Engineer: The target is a TPM domain-containing protein from Bacteria candidate phyla, possibly just one domain of it.

Target sequence: MKFSGLLLKESLKDESVLDSVKITKTEIWNNVKNAVENQPKNWTAIFFEFEGTEDEADIKAEIMSRALRGLWYLNFSGNEKIYVVFPDNKFYKYQKGDKEKRQEAIDYGLTIGIPQDQLDWGE

Starting minibinder: SQEESMRLVAEEVFAAVEIWMRLVEEFRRGEGSEEEREEARDRLIIKGDVLLLRIFLTLKRPGLSEENRRGLEQRQADIRRIIAELRQ

Predicted structure:
């Protein structure tokens, strides 16, 4: 099963989490308007892929969660499920199209201080 | 051959674990502010978790000798123990 996702290089405490993924594209986003005081103004977007089982994706989400700095998140998806990963051992895994679970993840992100207009991952 | 390929994979994992253990040793002897040491500890734990995943995936592959399987399982135990110590 193939998974694909997006993370920001600046969000990572340690880049070794990237050792197990294939980077497919890197973009520099300059002068990000909705960046908050604790975030830099220029972000490095890393688009990545990996192959694995759902169990392996769960493990990767756990490792990524521990590697995220505060006020950041990342996401990746397989064929049917979305992973939204927050810092400190927290992630949501839900079926594509599940608006209730999407809102739960948005609400959590707001609770920890992520601006609402950053909580805009695709499905 | 599959057996030779898997021997090389196991050797690479053993080498990566050796490097990580040296980094842990250096951390334990190092100095720095409380913030610097906490950040270094977090990075070491993350690297250890990545190694645990790499070993987990390697153990699932066919062609791994019994000797190398036991060696990989020993490294898993060692990494988990060291991570637990680092968290204290």
């Amino acid at each position: 099963m193939k998974f694909s996702g997006l993370l920001l290089k600046e969000s990572l405490k340690d880049e070794s989490v990237l050792d197990s993924v294939k980077i497919t594209k890197t973009e520099i986003w300059n002068n990000v308007k909705n960046a908050v005081e604790n975030q830099p103004k220029n972000w490095t977007a890393i688009f990545f892929e990996f192959e694995g089982t759902e169990d392996e994706a769960d493990i990767k989400a756990e490792i990524m969660s521990r590697a995220l700095r505060g006020l950041w998140y990342l996401n990746f998806s397989g064929n049917e499920k979305i992973y939204v990963v927050f810092p400190d051992n927290k992630f949501y895994k839900y079926q594509k199209g599940d608006k209730e679970k999407r809102q739960e993840a948005i609400d959590y992100g707001l609770t920890i201080g992520i601006p609402q207009d950053q909580l805009d991952w695709g499905e | 051959s599959q057996e030779e390929s898997m021997r090389l994979v196991a050797e690479e994992v053993f080498a990566a674990v050796e490097i990580w253990m040296r980094l842990v040793e250096e951390f334990r002897r190092g100095e720095g502010s409380e913030e610097e040491r906490e950040e270094a500890r977090d990075r070491l734990i993350i690297k250890g978790d990545v190694l645990l995943l790499r070993i987990f995936l390697t153990l699932k592959r066919p062609g791994l000798s019994e000797e190398n399987r036991r060696g990989l399982e020993q490294r898993q135990a060692d990494i988990r123990r060291i991570i637990a110590e680092l968290r204290q």

Analyst: Every structure and binding outcome here is a computed prediction, with no measurement behind it.

Engineer: The binder's V50, on its second helix, rests against the target's S16 and V17. Tell me plainly whether V50A helps or harms binding.

Analyst: It harms predicted binding badly. Alanine still touches S16 but no longer reaches V17, and the binder's R43 and I46 also lose some packing. Valine probably fills a space that a lone methyl group cannot. The starting design remains the running best.

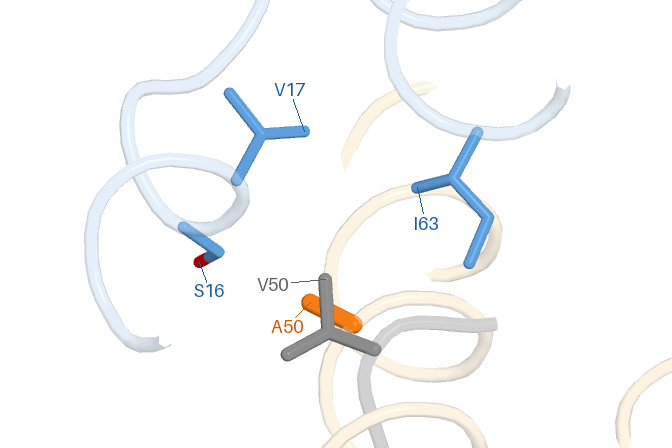
V50A is shown near target S16, V17 and I63, with the old side chain gray, the new one orange and the target's residues blue. Here and below, any dashes link polar atoms that lie close in one sampled model; the discussion ignores those that don't recur across predictions.

Engineer: On the same helix, D42 forms a salt bridge with the target's K13. What happens when the binder carries D42L?

Analyst: Predicted binding deteriorates sharply, and the variant cannot be placed on the target with confidence. Leucine has no charge to offer the lysine, which may be the cause.

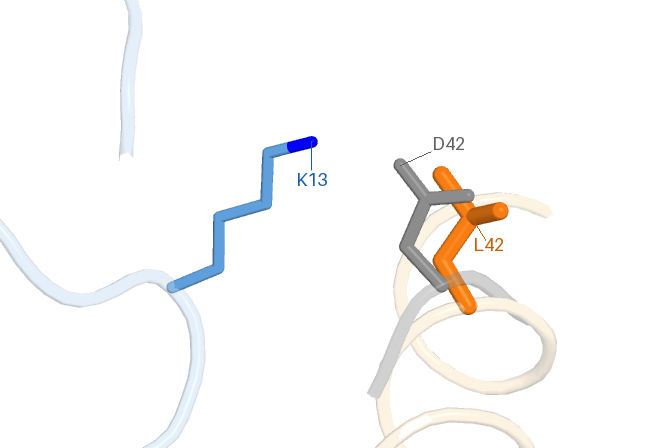
D42L is shown with target K13.

Engineer: Back to the valine against target S16 and V17. Describe how V50H binds compared with the running best.

Analyst: It is predicted to bind much more weakly, with no reliable binding arrangement. Histidine is larger and more polar than valine, so it may fit poorly in a spot that suits a compact hydrocarbon.

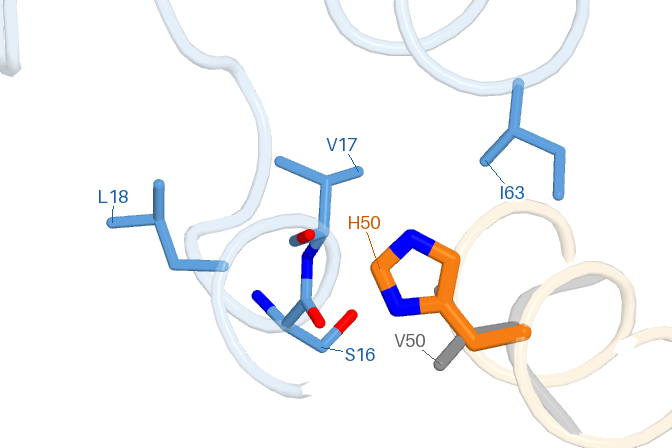
V50H is laid onto the earlier design's pose, near target S16, V17, L18 and I63.

Engineer: Farther along the second helix, F56 lies against the target's I59. Does F56Y help or harm?

Analyst: It helps, by the prediction, and this variant becomes the running best. The tyrosine only grazes target E56 and I59, so the contacts don't explain the gain. Possibly a ring with a hydroxyl is more comfortable beside that acidic part of the target.

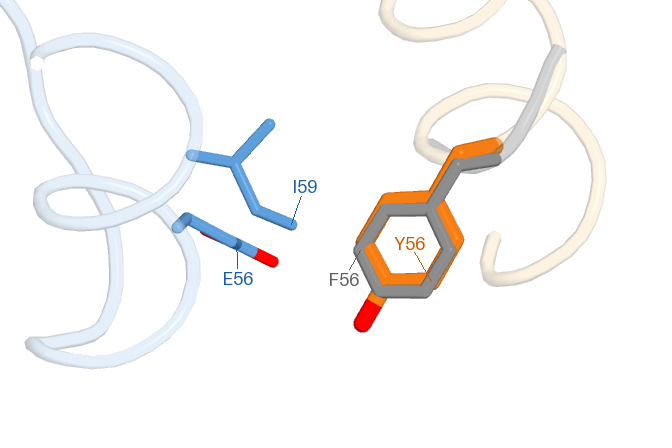
F56Y is shown with target E56 and I59.

Engineer: The binder's E38, early in that helix, has no lasting contact with the target. What happens with E38R?

Analyst: Binding probably stays level. Arginine finds no steady partner either, so the charge reversal seems too far from the target to matter. We keep the glutamate.

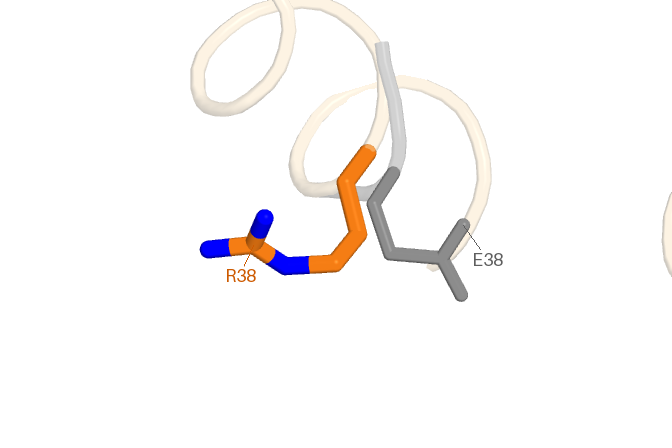
E38R is shown, with no target residue close enough to draw.

Engineer: K47, in the middle of the helix, lies along the target's loop residue D14 and forms a salt bridge with it. How does K47H compare with the running best?

Analyst: Its modelled binding is far weaker. Histidine leaves D14 and touches target S16 instead, while the binder's R43 picks up packing against target K13. Being shorter and mostly neutral, histidine is probably a poor substitute for lysine opposite an aspartate.

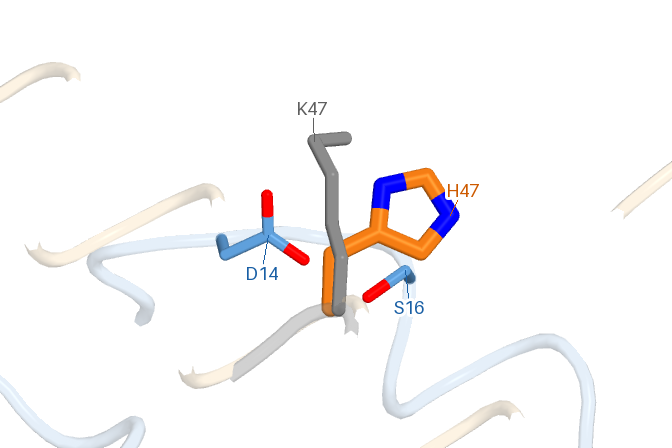
K47H is shown with target D14 and S16.

Engineer: Take V50 again, still against target S16 and V17. Does V50W help or harm?

Analyst: It does heavy harm in the prediction, leaving the binder's placement uncertain. Tryptophan is hydrophobic but probably too bulky. With alanine and histidine also faring badly, the site seems to need something close to valine's size.

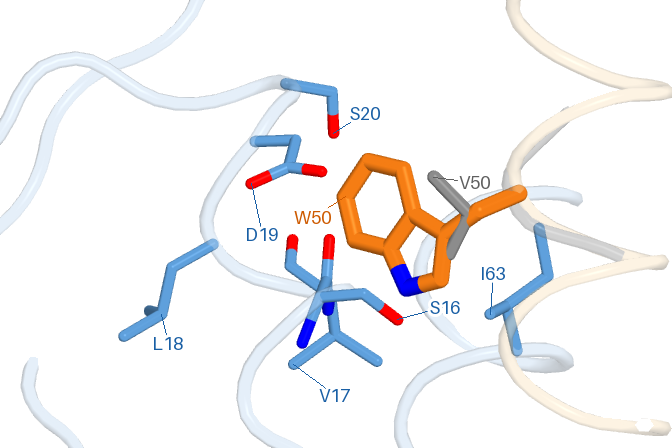
V50W is laid onto the earlier design's pose, near target S16, V17, L18, D19, S20 and I63.

Engineer: The binder's I46 nestles between the target's loop residues K13 and D14 and its helical residues R66 and A67. What happens with I46Q?

Analyst: Expected binding falls steeply, and no dependable complex emerges. Although several of those neighbours end in charged groups, their carbon portions can form a greasy surface. A polar, unbranched glutamine probably covers it less well than isoleucine.

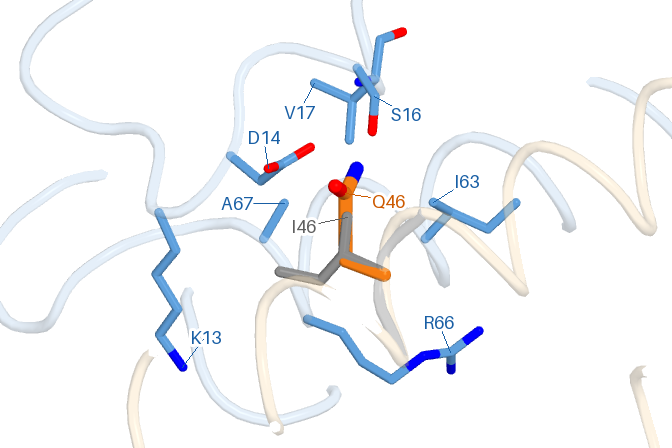
I46Q is laid onto the earlier design's pose, among target K13, D14, S16, V17, I63, R66 and A67.

Engineer: One turn back, R43 hydrogen-bonds to the backbone of target K13, and both leans on D14 and forms a salt bridge with it. Describe how R43H binds.

Analyst: It is predicted to bind far more weakly than the running best. Histidine keeps the backbone bond and the packing, but has a hydrogen bond to D14 in place of the salt bridge. Elsewhere, the binder's K47 gains a hydrogen bond to target S16, and its Y56 settles against target E56. Those additions don't compensate, perhaps because arginine's length or charge matters more.

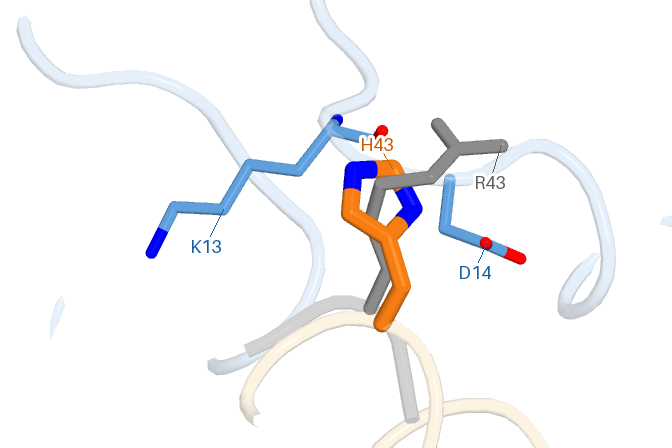
R43H is shown with target K13 and D14.

Engineer: Near the far end of the helix, L57 touches the target's E56. Is L57I a help or a harm?

Analyst: A predicted help, and the design carrying F56Y/L57I becomes the running best. Isoleucine touches the same glutamate, so the new contacts are next door. The binder's L53 now also meets target I59 and K60, and its Y56 hydrogen-bonds to target D55. Moving the branch closer to the backbone may let this stretch sit more snugly against the target's helix.

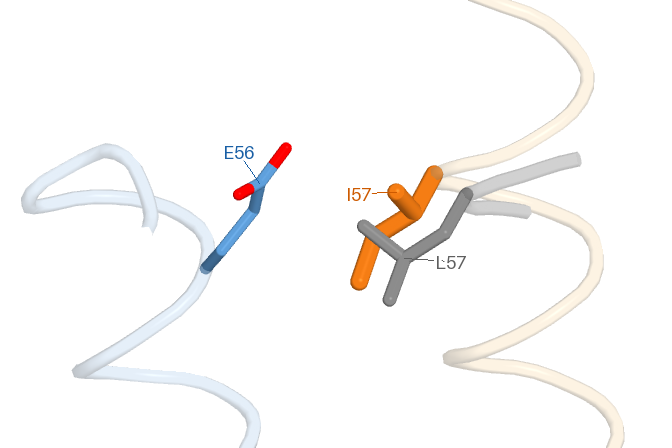
L57I is shown with target E56.

Engineer: The binder's K47 still has its packing and salt bridge with target D14. What happens with K47Y?

Analyst: Binding probably deteriorates a great deal. Like histidine, tyrosine gives up D14 and rests on target S16. Both rings lose the salt bridge, which suggests that this position needs a flexible, positively charged side chain. The lysine stays.

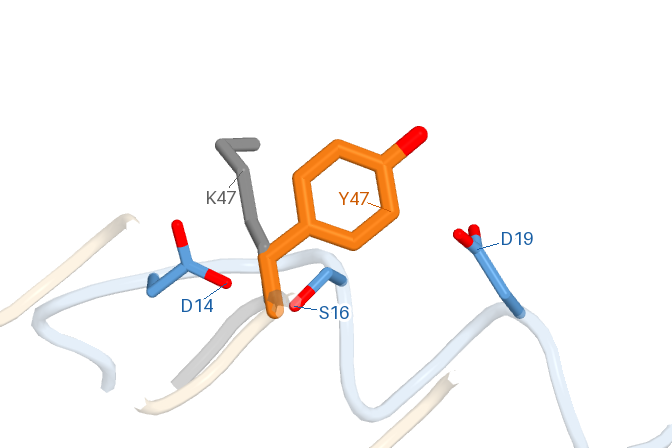
K47Y is shown with target D14, S16 and D19.

Engineer: Return to I46, among target K13, D14, R66 and A67. How does I46L bind compared with the running best?

Analyst: Much more weakly, according to the prediction, and without a trustworthy position on the target. Leucine has the same size and much the same hydrophobicity, but branches one carbon farther out. Glutamine also lacks a branch next to the backbone, so isoleucine's shape may be what counts.

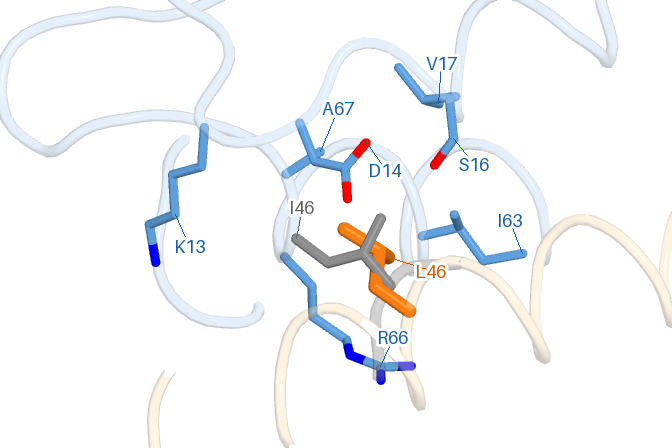
I46L is laid onto the earlier design's pose, among target K13, D14, S16, V17, I63, R66 and A67.

Engineer: L8, on the binder's first helix, makes no steady contact with the target. Does L8K help or harm?

Analyst: Neither, really, as modelled. Lysine also stays clear of the target, which likely explains why the added charge changes so little. It isn't carried forward.

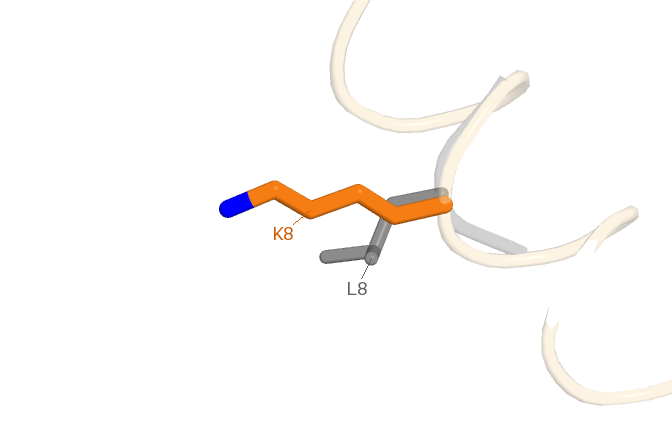
L8K is shown, with no target residue near enough to draw.

Engineer: On the second helix, D49 touches the target's I63 and forms a salt bridge with its R66. What happens with D49E?

Analyst: Predicted binding holds about level. Glutamate preserves both interactions and adds some packing against R66. Either acid seems able to reach the arginine, and the extra carbon brings no clear benefit, so aspartate stays.

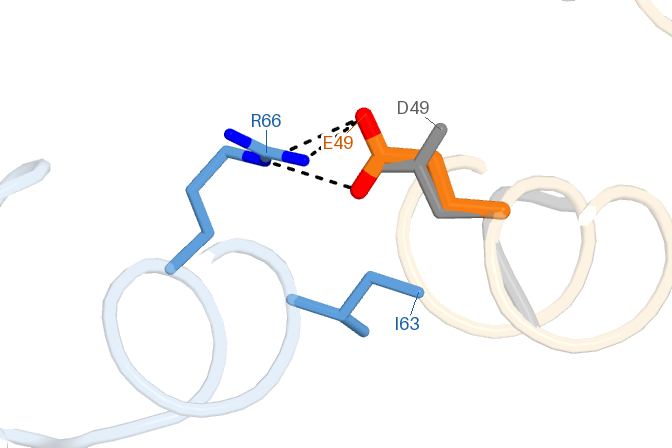
D49E is shown with target I63 and R66.

Engineer: R87, on the binder's third helix, puts a positive charge close to that same target R66. Describe how R87Q binds.

Analyst: It is expected to bind about as the running best does. Glutamine removes the pairing of like charges and makes no lasting contact of its own. Any repulsion is probably mild for a flexible side chain at the end of the chain. We keep arginine.

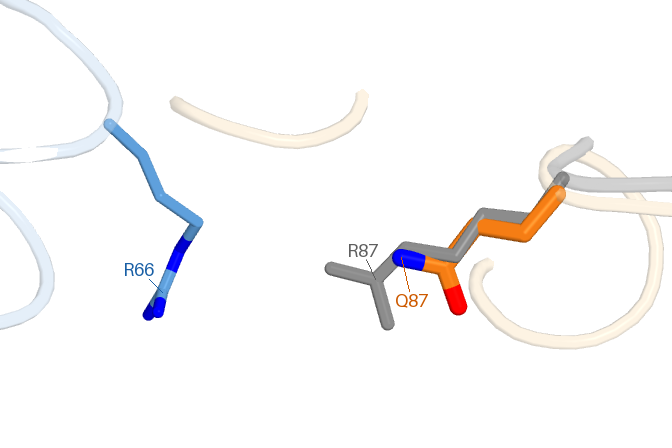
R87Q is shown with target R66.

Engineer: The binder's L51 follows V50 but has no persistent target contact. Does L51I help or harm?

Analyst: Neither, in the prediction. Isoleucine doesn't engage the target either, and this conservative substitution probably leaves the binding face undisturbed. The running best is unchanged.

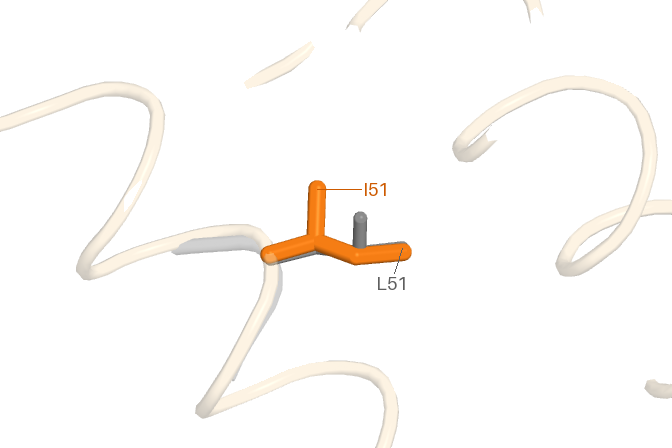
L51I is shown, with no target residue within drawing range.

Engineer: In the current running best, the binder's R43 simply rests against target D14. What happens with R43N?

Analyst: Predicted binding drops sharply. Asparagine only brushes target K13 and D14. Arginine evidently matters even without a steady salt bridge. Since histidine fares badly too, the likely need is a long side chain, with positive charge near the aspartate perhaps contributing.

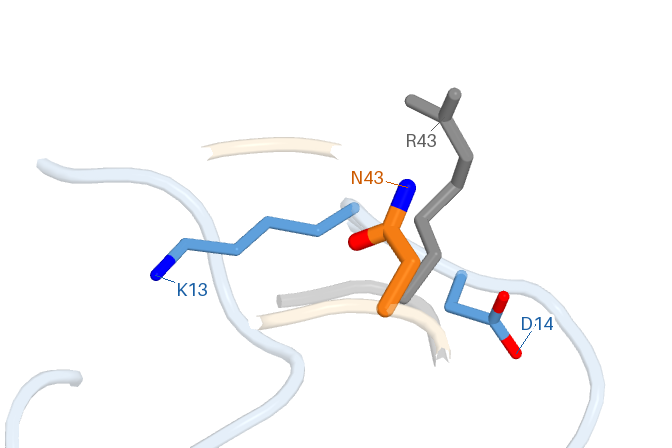
R43N is shown with target K13 and D14.

Engineer: Which design comes out best overall?

Analyst: The one carrying F56Y/L57I. It is predicted to bind far better than the start, and its interface is modelled with confidence.

Final sequence: SQEESMRLVAEEVFAAVEIWMRLVEEFRRGEGSEEEREEARDRLIIKGDVLLLRIYITLKRPGLSEENRRGLEQRQADIRRIIAELRQ

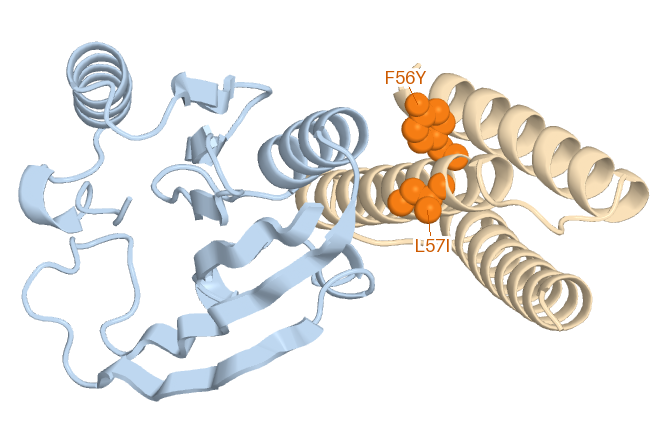
The whole final complex is shown with the target pale blue, the binder pale orange and the side chains that differ from the start as orange spheres.

Engineer: So what does this target want from a binder?

Analyst: The predictions favor one helix, here the binder's second, carrying the interface. Opposite the target's D14, they favor long, positive side chains, R43 and K47. Beside these they favor closely fitting, branched hydrocarbons: I46 between the target's loop and its R66 and A67, and V50 against its S16 and V17. Either acid at binder position 49 can pair with target R66. D42 is worth keeping over leucine, although its salt bridge to target K13 is not a steady feature of the final model.

Farther along, the predicted gains come from Y56, which offers a ring to target I59 and a hydroxyl near D55, and from I57 against target E56. The binder's L53 covers target I59, K60 and I63, and the binder's K60 pairs with target E56, though neither position is tested by a substitution.

The predictions argue against shorter or neutral residues at binder position 43, rings at 47, and shrinking or enlarging the valine at 50. At 46, even a change as small as isoleucine to leucine is best avoided. The substitutions at 8, 38, 51 and 87, away from the main contacts, make little predicted difference.